The binder covers a largely helical face of RamA, a DNA-binding transcriptional regulator from Pantoea coffeiphila, where aromatic and leucine side chains lie among charged and polar ones. It is a nanobody, numbered sequentially along its chain rather than by an antibody scheme.

Target sequence: MDFQQETVDDILPWIDEHIGLPLHIQDVAARSGYSKWYFQRLFRQRMNQTLGSYIRERRLYYASQDLALTELTVLDIALRYGFESQQSFTRLFTRYFKAPPARWRRTQR

Starting nanobody: QVQLVESGGGLVQPGGSLRLSCAASGFTIRSYFMGWYRQAPGKQRELVARFLGPSRIGYADSVKGRFTISGDNAKNTVYLQMNSLKPEDTAVYYCNAMRLLGDGSPGVENYWGQGTQVTVSS

Co-folded model of the target and the binder:
Amino acid sequence: MDFQQETVDDILPWIDEHIGLPLHIQDVAARSGYSKWYFQRLFRQRMNQTLGSYIRERRLYYASQDLALTELTVLDIALRYGFESQQSFTRLFTRYFKAPPARWRRTQR
Amino acid sequence: QVQLVESGGGLVQPGGSLRLSCAASGFTIRSYFMGWYRQAPGKQRELVARFLGPSRIGYADSVKGRFTISGDNAKNTVYLQMNSLKPEDTAVYYCNAMRLLGDGSPGVENYWGQGTQVTVSS
């Protein structure tokens, strides 16, 4: 594994630690020490997906766990993980989990 | 090929301890969301512990304070340390790996191990 790939791997824990905060691609790239464009290229090469897609999928995962483990409202969970609205969260969640968040939550109980 | 192999189960007296291991192959545990579930005889499978992120771990209320999930990326292995075991902890314990797939047809994949039996009895 070369130095550039190690840099991508090292930043993954930092992304997870900040997943519930405003998390701009600029901030992730600054953490890496590379320019925004260059870091996104390295990330895509290492992870076989875009940085934005990776962050979105991690947020969906954490949202699904909050749905299963807490009594937070769907709106609270959507906002906690940086989604602009319950509607946009519900649409994206349903694409991945094949059920709306409230229905999916009931299957986890 | 993704494979999860649990080990460390056995018979233990109430109040005892066990450490379960889940060795993963065919993928890097860092790339998946790892967790532990259990299924007691005649009951539905239930979540025991799951990573929610580097600083967040979800535990079932019934095990909170007694069980600890941890991971070792170098060994590609996840652990469940079980302390102060009770007869109601008797179950088959399963390791789970989950990931989201976004290419073409977004979805969720779950992989399960074969399970390891834990029996708590005097």

All structures and effects on binding here are computed estimates, and none has been tested by experiment. Each candidate carries mutations in the nanobody and is compared with the incumbent, the best design up to that point.

## Candidate 1

What do G107V and V108W do in CDR3, where G107 grazes the target's Y96 and V108 rests against its F97?

The pair is predicted to be deleterious, and the model finds no reliable binding position. Both mutations add bulk beside the target's aromatic rings, so crowding is plausible, though neither can be singled out.

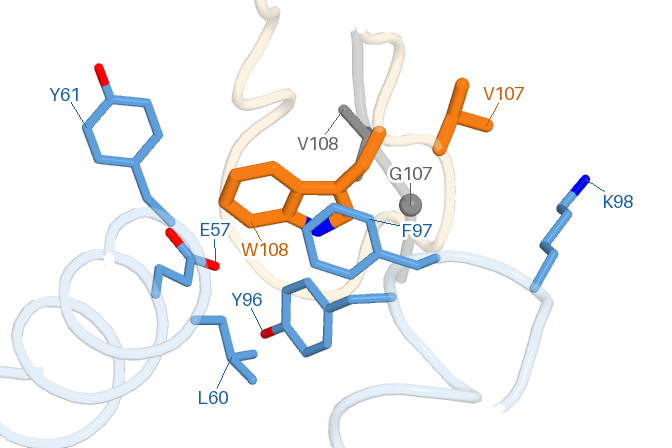
V108W and G107V near target Y96, F97 and K98, with old side chains gray, new ones orange and target residues blue. These views use one predicted model apiece and draw its polar contacts as dashes; the description keeps to bonds found in a majority of the models.

## Candidate 2

F33 in CDR1 lies against the target's R58 and Y61, L52 in CDR2 against its Q65, and V108 against its F97. How do F33Y, L52Y and V108F fare together?

This candidate is predicted to bind worse, and its placement becomes uncertain. Aromatic rings may be too large at 52 or 108, but the combination hides each mutation's effect.

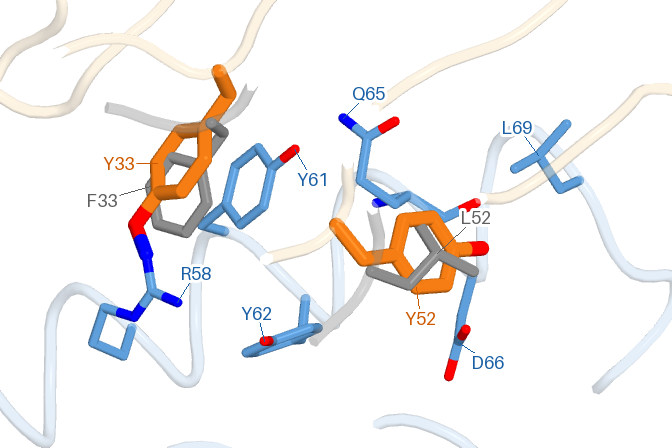
L52Y and F33Y with target R58, Y61, Y62 and Q65.

## Candidate 3

In CDR3, L100 nestles among the target's E57, L60, Y96 and F97, L101 brushes its E57 and Y96, and V108 meets its F97. What follows from L100P, L101F and V108P?

They are expected to hurt. No dependable complex emerges, perhaps because the prolines restrict the loop's backbone and give up leucine's reach into a hydrophobic patch.

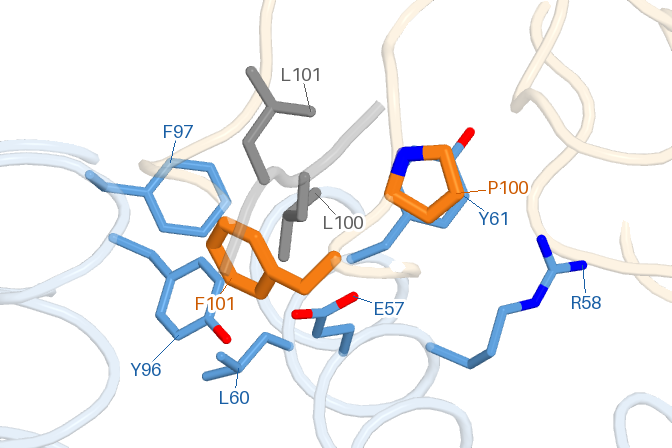
L100P and L101F, overlaid on the earlier design's pose, near target E57, L60, Y96 and F97.

## Candidate 4

S55 in CDR2 has no lasting contact with the target. What is the effect of S55Y?

Binding is predicted to be weaker, and the model cannot place the nanobody with confidence. The serine has no contact to lose, so the cause is unclear; the loop may need a small residue here.

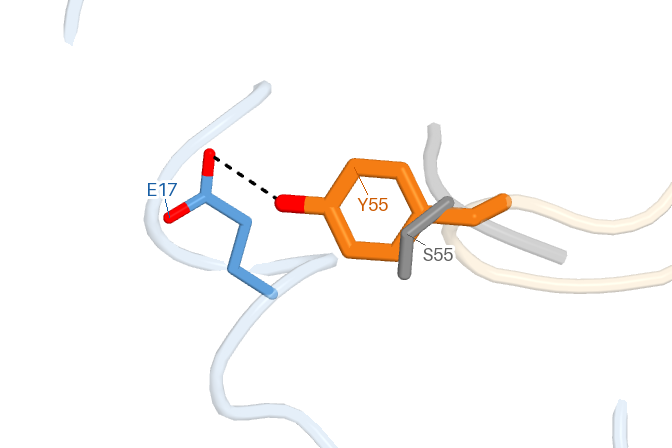
S55Y with target E17.

## Candidate 5

How does V108I, which adds one carbon to the valine beside the target's F97, compare with the incumbent?

It is less likely to bind, by the model, which no longer settles on a binding position. Even this conservative mutation is disfavored by itself, suggesting a close fit around valine.

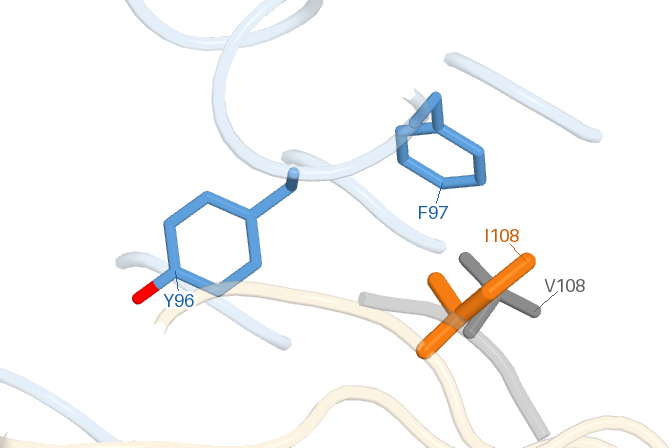
V108I beside target Y96 and F97.

## Candidate 6

F33 contacts the target's R58 and Y61. R56 in CDR2 forms a salt bridge with target D66 and a hydrogen bond with Y81, but sits near the like-charged R80. P106 in CDR3 leans on target R95 and Y96, and its backbone hydrogen-bonds to K98. What comes of F33D, R56W and P106K?

The set is predicted to be deleterious, leaving no trustworthy arrangement of the chains. Losing a ring, a salt bridge and a rigid proline could each contribute.

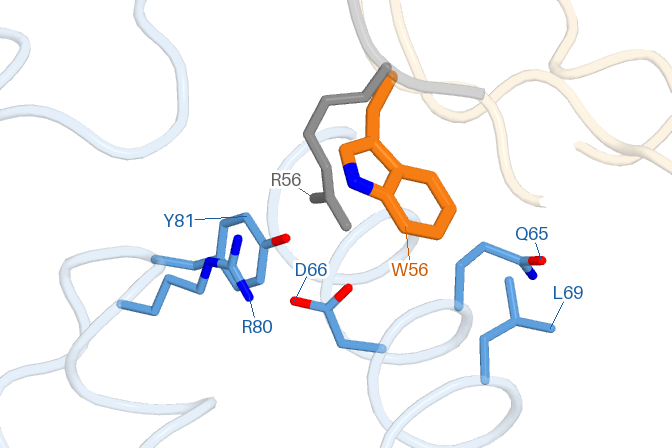
R56W, overlaid on the earlier design's pose, near target D66, R80 and Y81.

## Candidate 7

I57 in CDR2 makes no consistent contact with the target. What does I57R do?

The candidate is predicted to bind better and becomes the incumbent. R57 also stays clear of the target, but the framework gains contacts. The nanobody's Q44 hydrogen-bonds to the backbone of target R106 and rests on T107, while its L47 forms a backbone-to-backbone hydrogen bond with target Q108. The benefit therefore seems indirect.

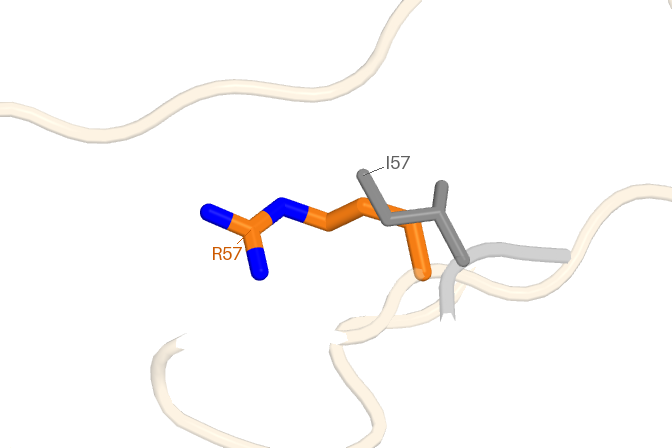
I57R, with no target residue close enough to draw.

## Candidate 8

L52 now lies against the target's Y61, Y62 and Q65, with a backbone hydrogen bond to Y62, while P54 in CDR2 touches target P13 and D16. How do L52F and P54L fare?

They are expected to hurt greatly, and no convincing complex forms in the model. Phenylalanine may overfill the space by the tyrosines, or the loop may depend on proline's rigidity.

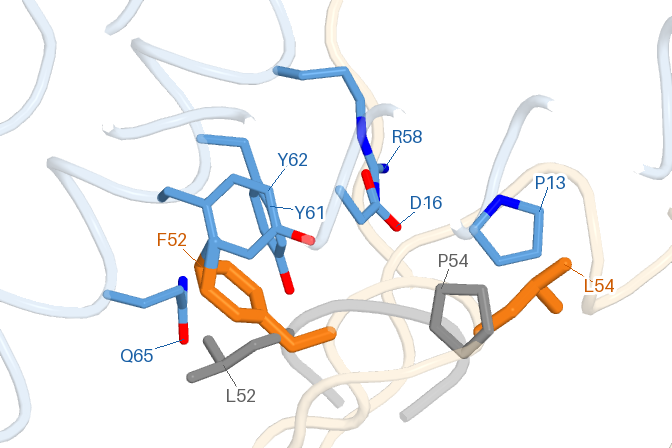
L52F and P54L with target P13, D16, Y61, Y62 and Q65.

## Candidate 9

Neither S31 in CDR1 nor R99 in CDR3 keeps a contact with the target. What happens with S31D and R99K?

The pair is predicted to be beneficial and joins I57R in the incumbent. Neither new side chain engages the target steadily, so contacts do not explain the gain. The added negative charge might suit nearby basic residues, but that is conjecture.

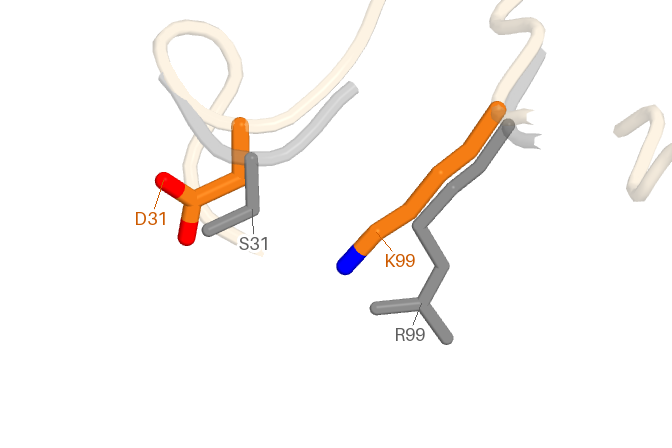
S31D and R99K, with no target residue near enough to show.

## Candidate 10

R50 in CDR2 runs along the target's Y61 and Q65 and hydrogen-bonds to Q65, while P54 meets target P13 and D16. What is the result of R50K with P54Y?

Much weaker binding is predicted, with no reliable placement. Lysine keeps the charge but lacks arginine's flat, hydrogen-bonding head, and tyrosine is far bulkier than proline. Either could be responsible.

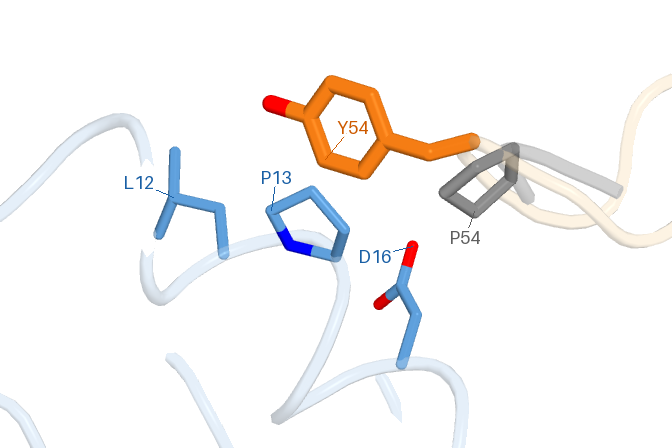
P54Y with target L12, P13 and D16.

## Candidate 11

F33 rests on the target's R58 and Y61, L52 contacts its Y62 and Q65, and G107 skims its Y96. How does the nanobody respond to F33R, L52F and G107R?

It is far less likely to bind, by the model, and its position is unresolved. Arginine at 33 could repel the target's R58, although the added bulk at 52 and 107 is also suspect.

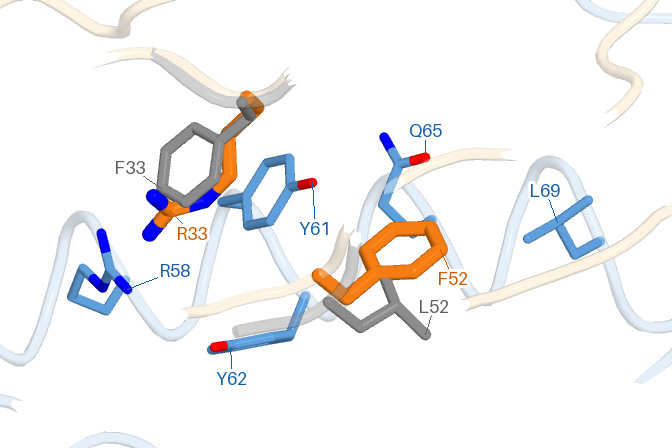
L52F and F33R, overlaid on the earlier design's pose, near target R58, Y61, Y62 and Q65.

## Candidate 12

In CDR2, the backbone of F51 hydrogen-bonds to target Y61, L52 contacts target Y62 and Q65, and R56 only brushes target D16, I19 and Y62. What do F51M, L52M and R56V bring?

The candidate is predicted to bind far worse. M52 keeps leucine's contacts and adds target Y61, and V56 settles against target Y62. However, M51 loses the hydrogen bond, and the nanobody's Q44 lets go of target R106 and T107. The extra nonpolar contact apparently cannot offset these losses.

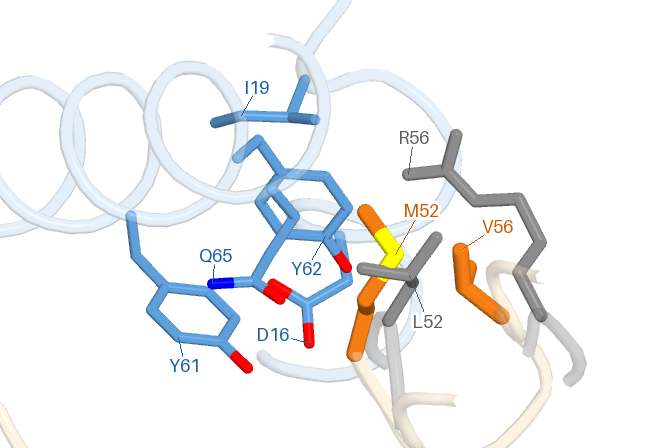
L52M and R56V with target D16, I19, Y61, Y62 and Q65.

## Candidate 13

F33 lies against the target's R58 and Y61, while G58 and Y59 in CDR2 graze its L69. What follows from F33Y, G58D and Y59H?

Tighter binding is predicted, and all three are carried forward. Y33 retains the ring contacts and adds a hydrogen bond to target R58, while D58 and H59 make no steady contact.

The nanobody also shifts. Its Y37 leaves target Q108 to hydrogen-bond with Q65 and rest on L69, and its Q44 trades the backbone of target R106 for a hydrogen bond to E71. The new hydroxyl plausibly helps, but cannot take sole credit: F33Y was also part of the disfavored candidate 2.

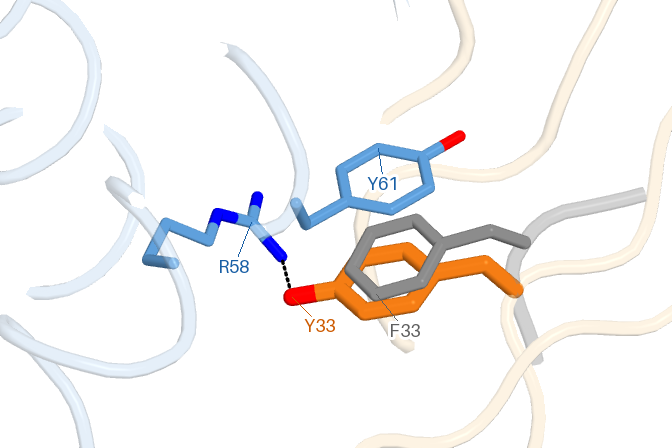
F33Y with target R58 and Y61.

## Candidate 14

G107 still makes only glancing contact with the target's Y96. What does G107L do by itself?

It is expected to hurt. Leucine gets no closer hold on Y96. Although the nanobody's Y37 gains contact with target Q65, its P106 loses the backbone hydrogen bond to target K98, and its R56 slips off target D16. Glycine's flexibility may help CDR3 lie against this surface.

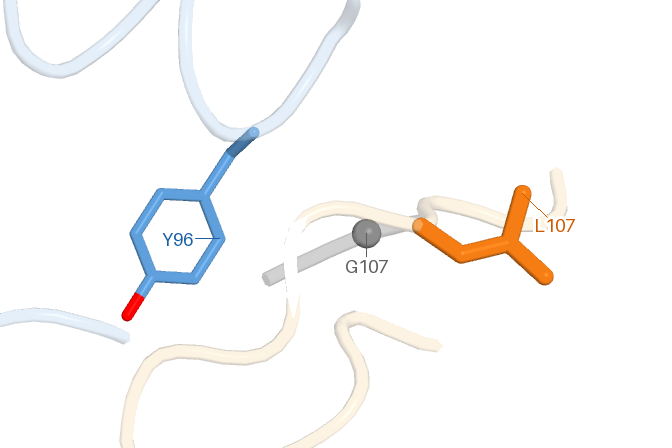
G107L beside target Y96.

## Candidate 15

Y33 hydrogen-bonds to the target's R58 and rests on R58 and Y61. In CDR3, the backbone of G102 hydrogen-bonds to target E57, and G107 grazes target Y96. How do Y33F, G102R and G107L fare?

Together they are predicted to be strongly deleterious, and the binding position becomes uncertain. G107L is already disfavored alone; removing the hydroxyl and another flexible glycine may compound the damage.

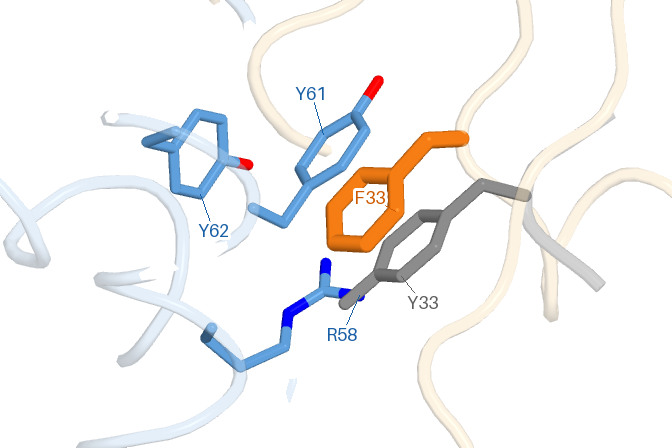
Y33F with target R58, Y61 and Y62.

## Candidate 16

What does Y33S do, keeping a hydroxyl but removing the ring that lies against the target's R58 and Y61?

The nanobody is predicted to bind much more weakly, with no dependable placement. Serine is probably too short to reach R58 or cover Y61, so a hydroxyl alone appears insufficient.

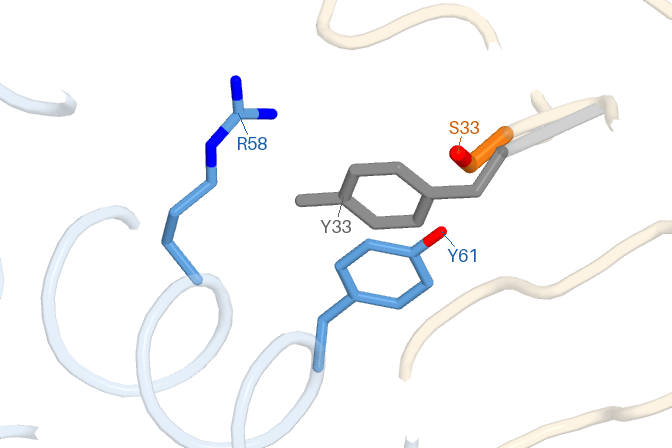
Y33S, overlaid on the earlier design's pose, near target R58 and Y61.

## What the target favors

The best design is candidate 13, carrying S31D, F33Y, I57R, G58D, Y59H and R99K. It is predicted to bind far better than the starting nanobody, with a confidently modeled interface.

Final nanobody: QVQLVESGGGLVQPGGSLRLSCAASGFTIRDYYMGWYRQAPGKQRELVARFLGPSRRDHADSVKGRFTISGDNAKNTVYLQMNSLKPEDTAVYYCNAMKLLGDGSPGVENYWGQGTQVTVSS

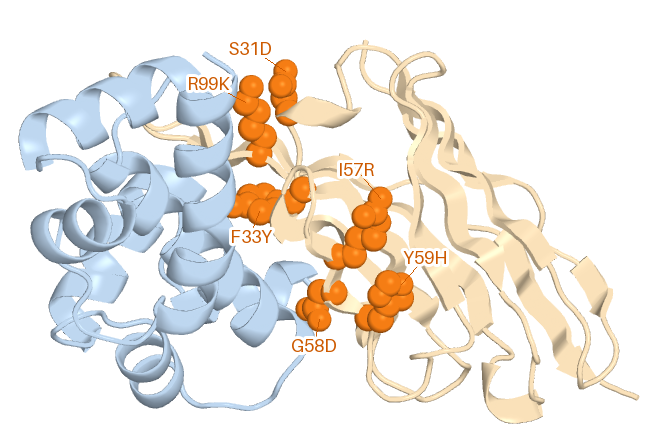
The final complex, with the target pale blue, the binder pale orange and side chains that differ from the start as orange spheres.

The predictions favor surrounding the target's Y61 with an aromatic ring at binder position 33, arginine at 50 and methionine at 98. Tyrosine at 33 also hydrogen-bonds to target R58, and R50 to target Y61 and Q65. Nearby, the binder's L52 rests on target Y62 and its R56 forms a salt bridge with target D16. Polar framework residues hold the edge, with Y37 bonding to target Q65 and Q44 to target E71.

The hydrophobic patch of target L60, Y96 and F97 suits the nonpolar CDR3 side chains L100, P106 and V108. The backbones of binder G102, P106 and V108 add hydrogen bonds to target E57, K98 and Y96, respectively.

The clearest things to avoid, each predicted to hurt alone, are serine at 33, tyrosine at 55, leucine at 107 and even isoleucine at 108. Aromatic rings at 52 and replacements for P54 are disfavored too, though only in combinations. Overall, the predictions favor preserving this close-fitting core while exploring polar or charged residues around it.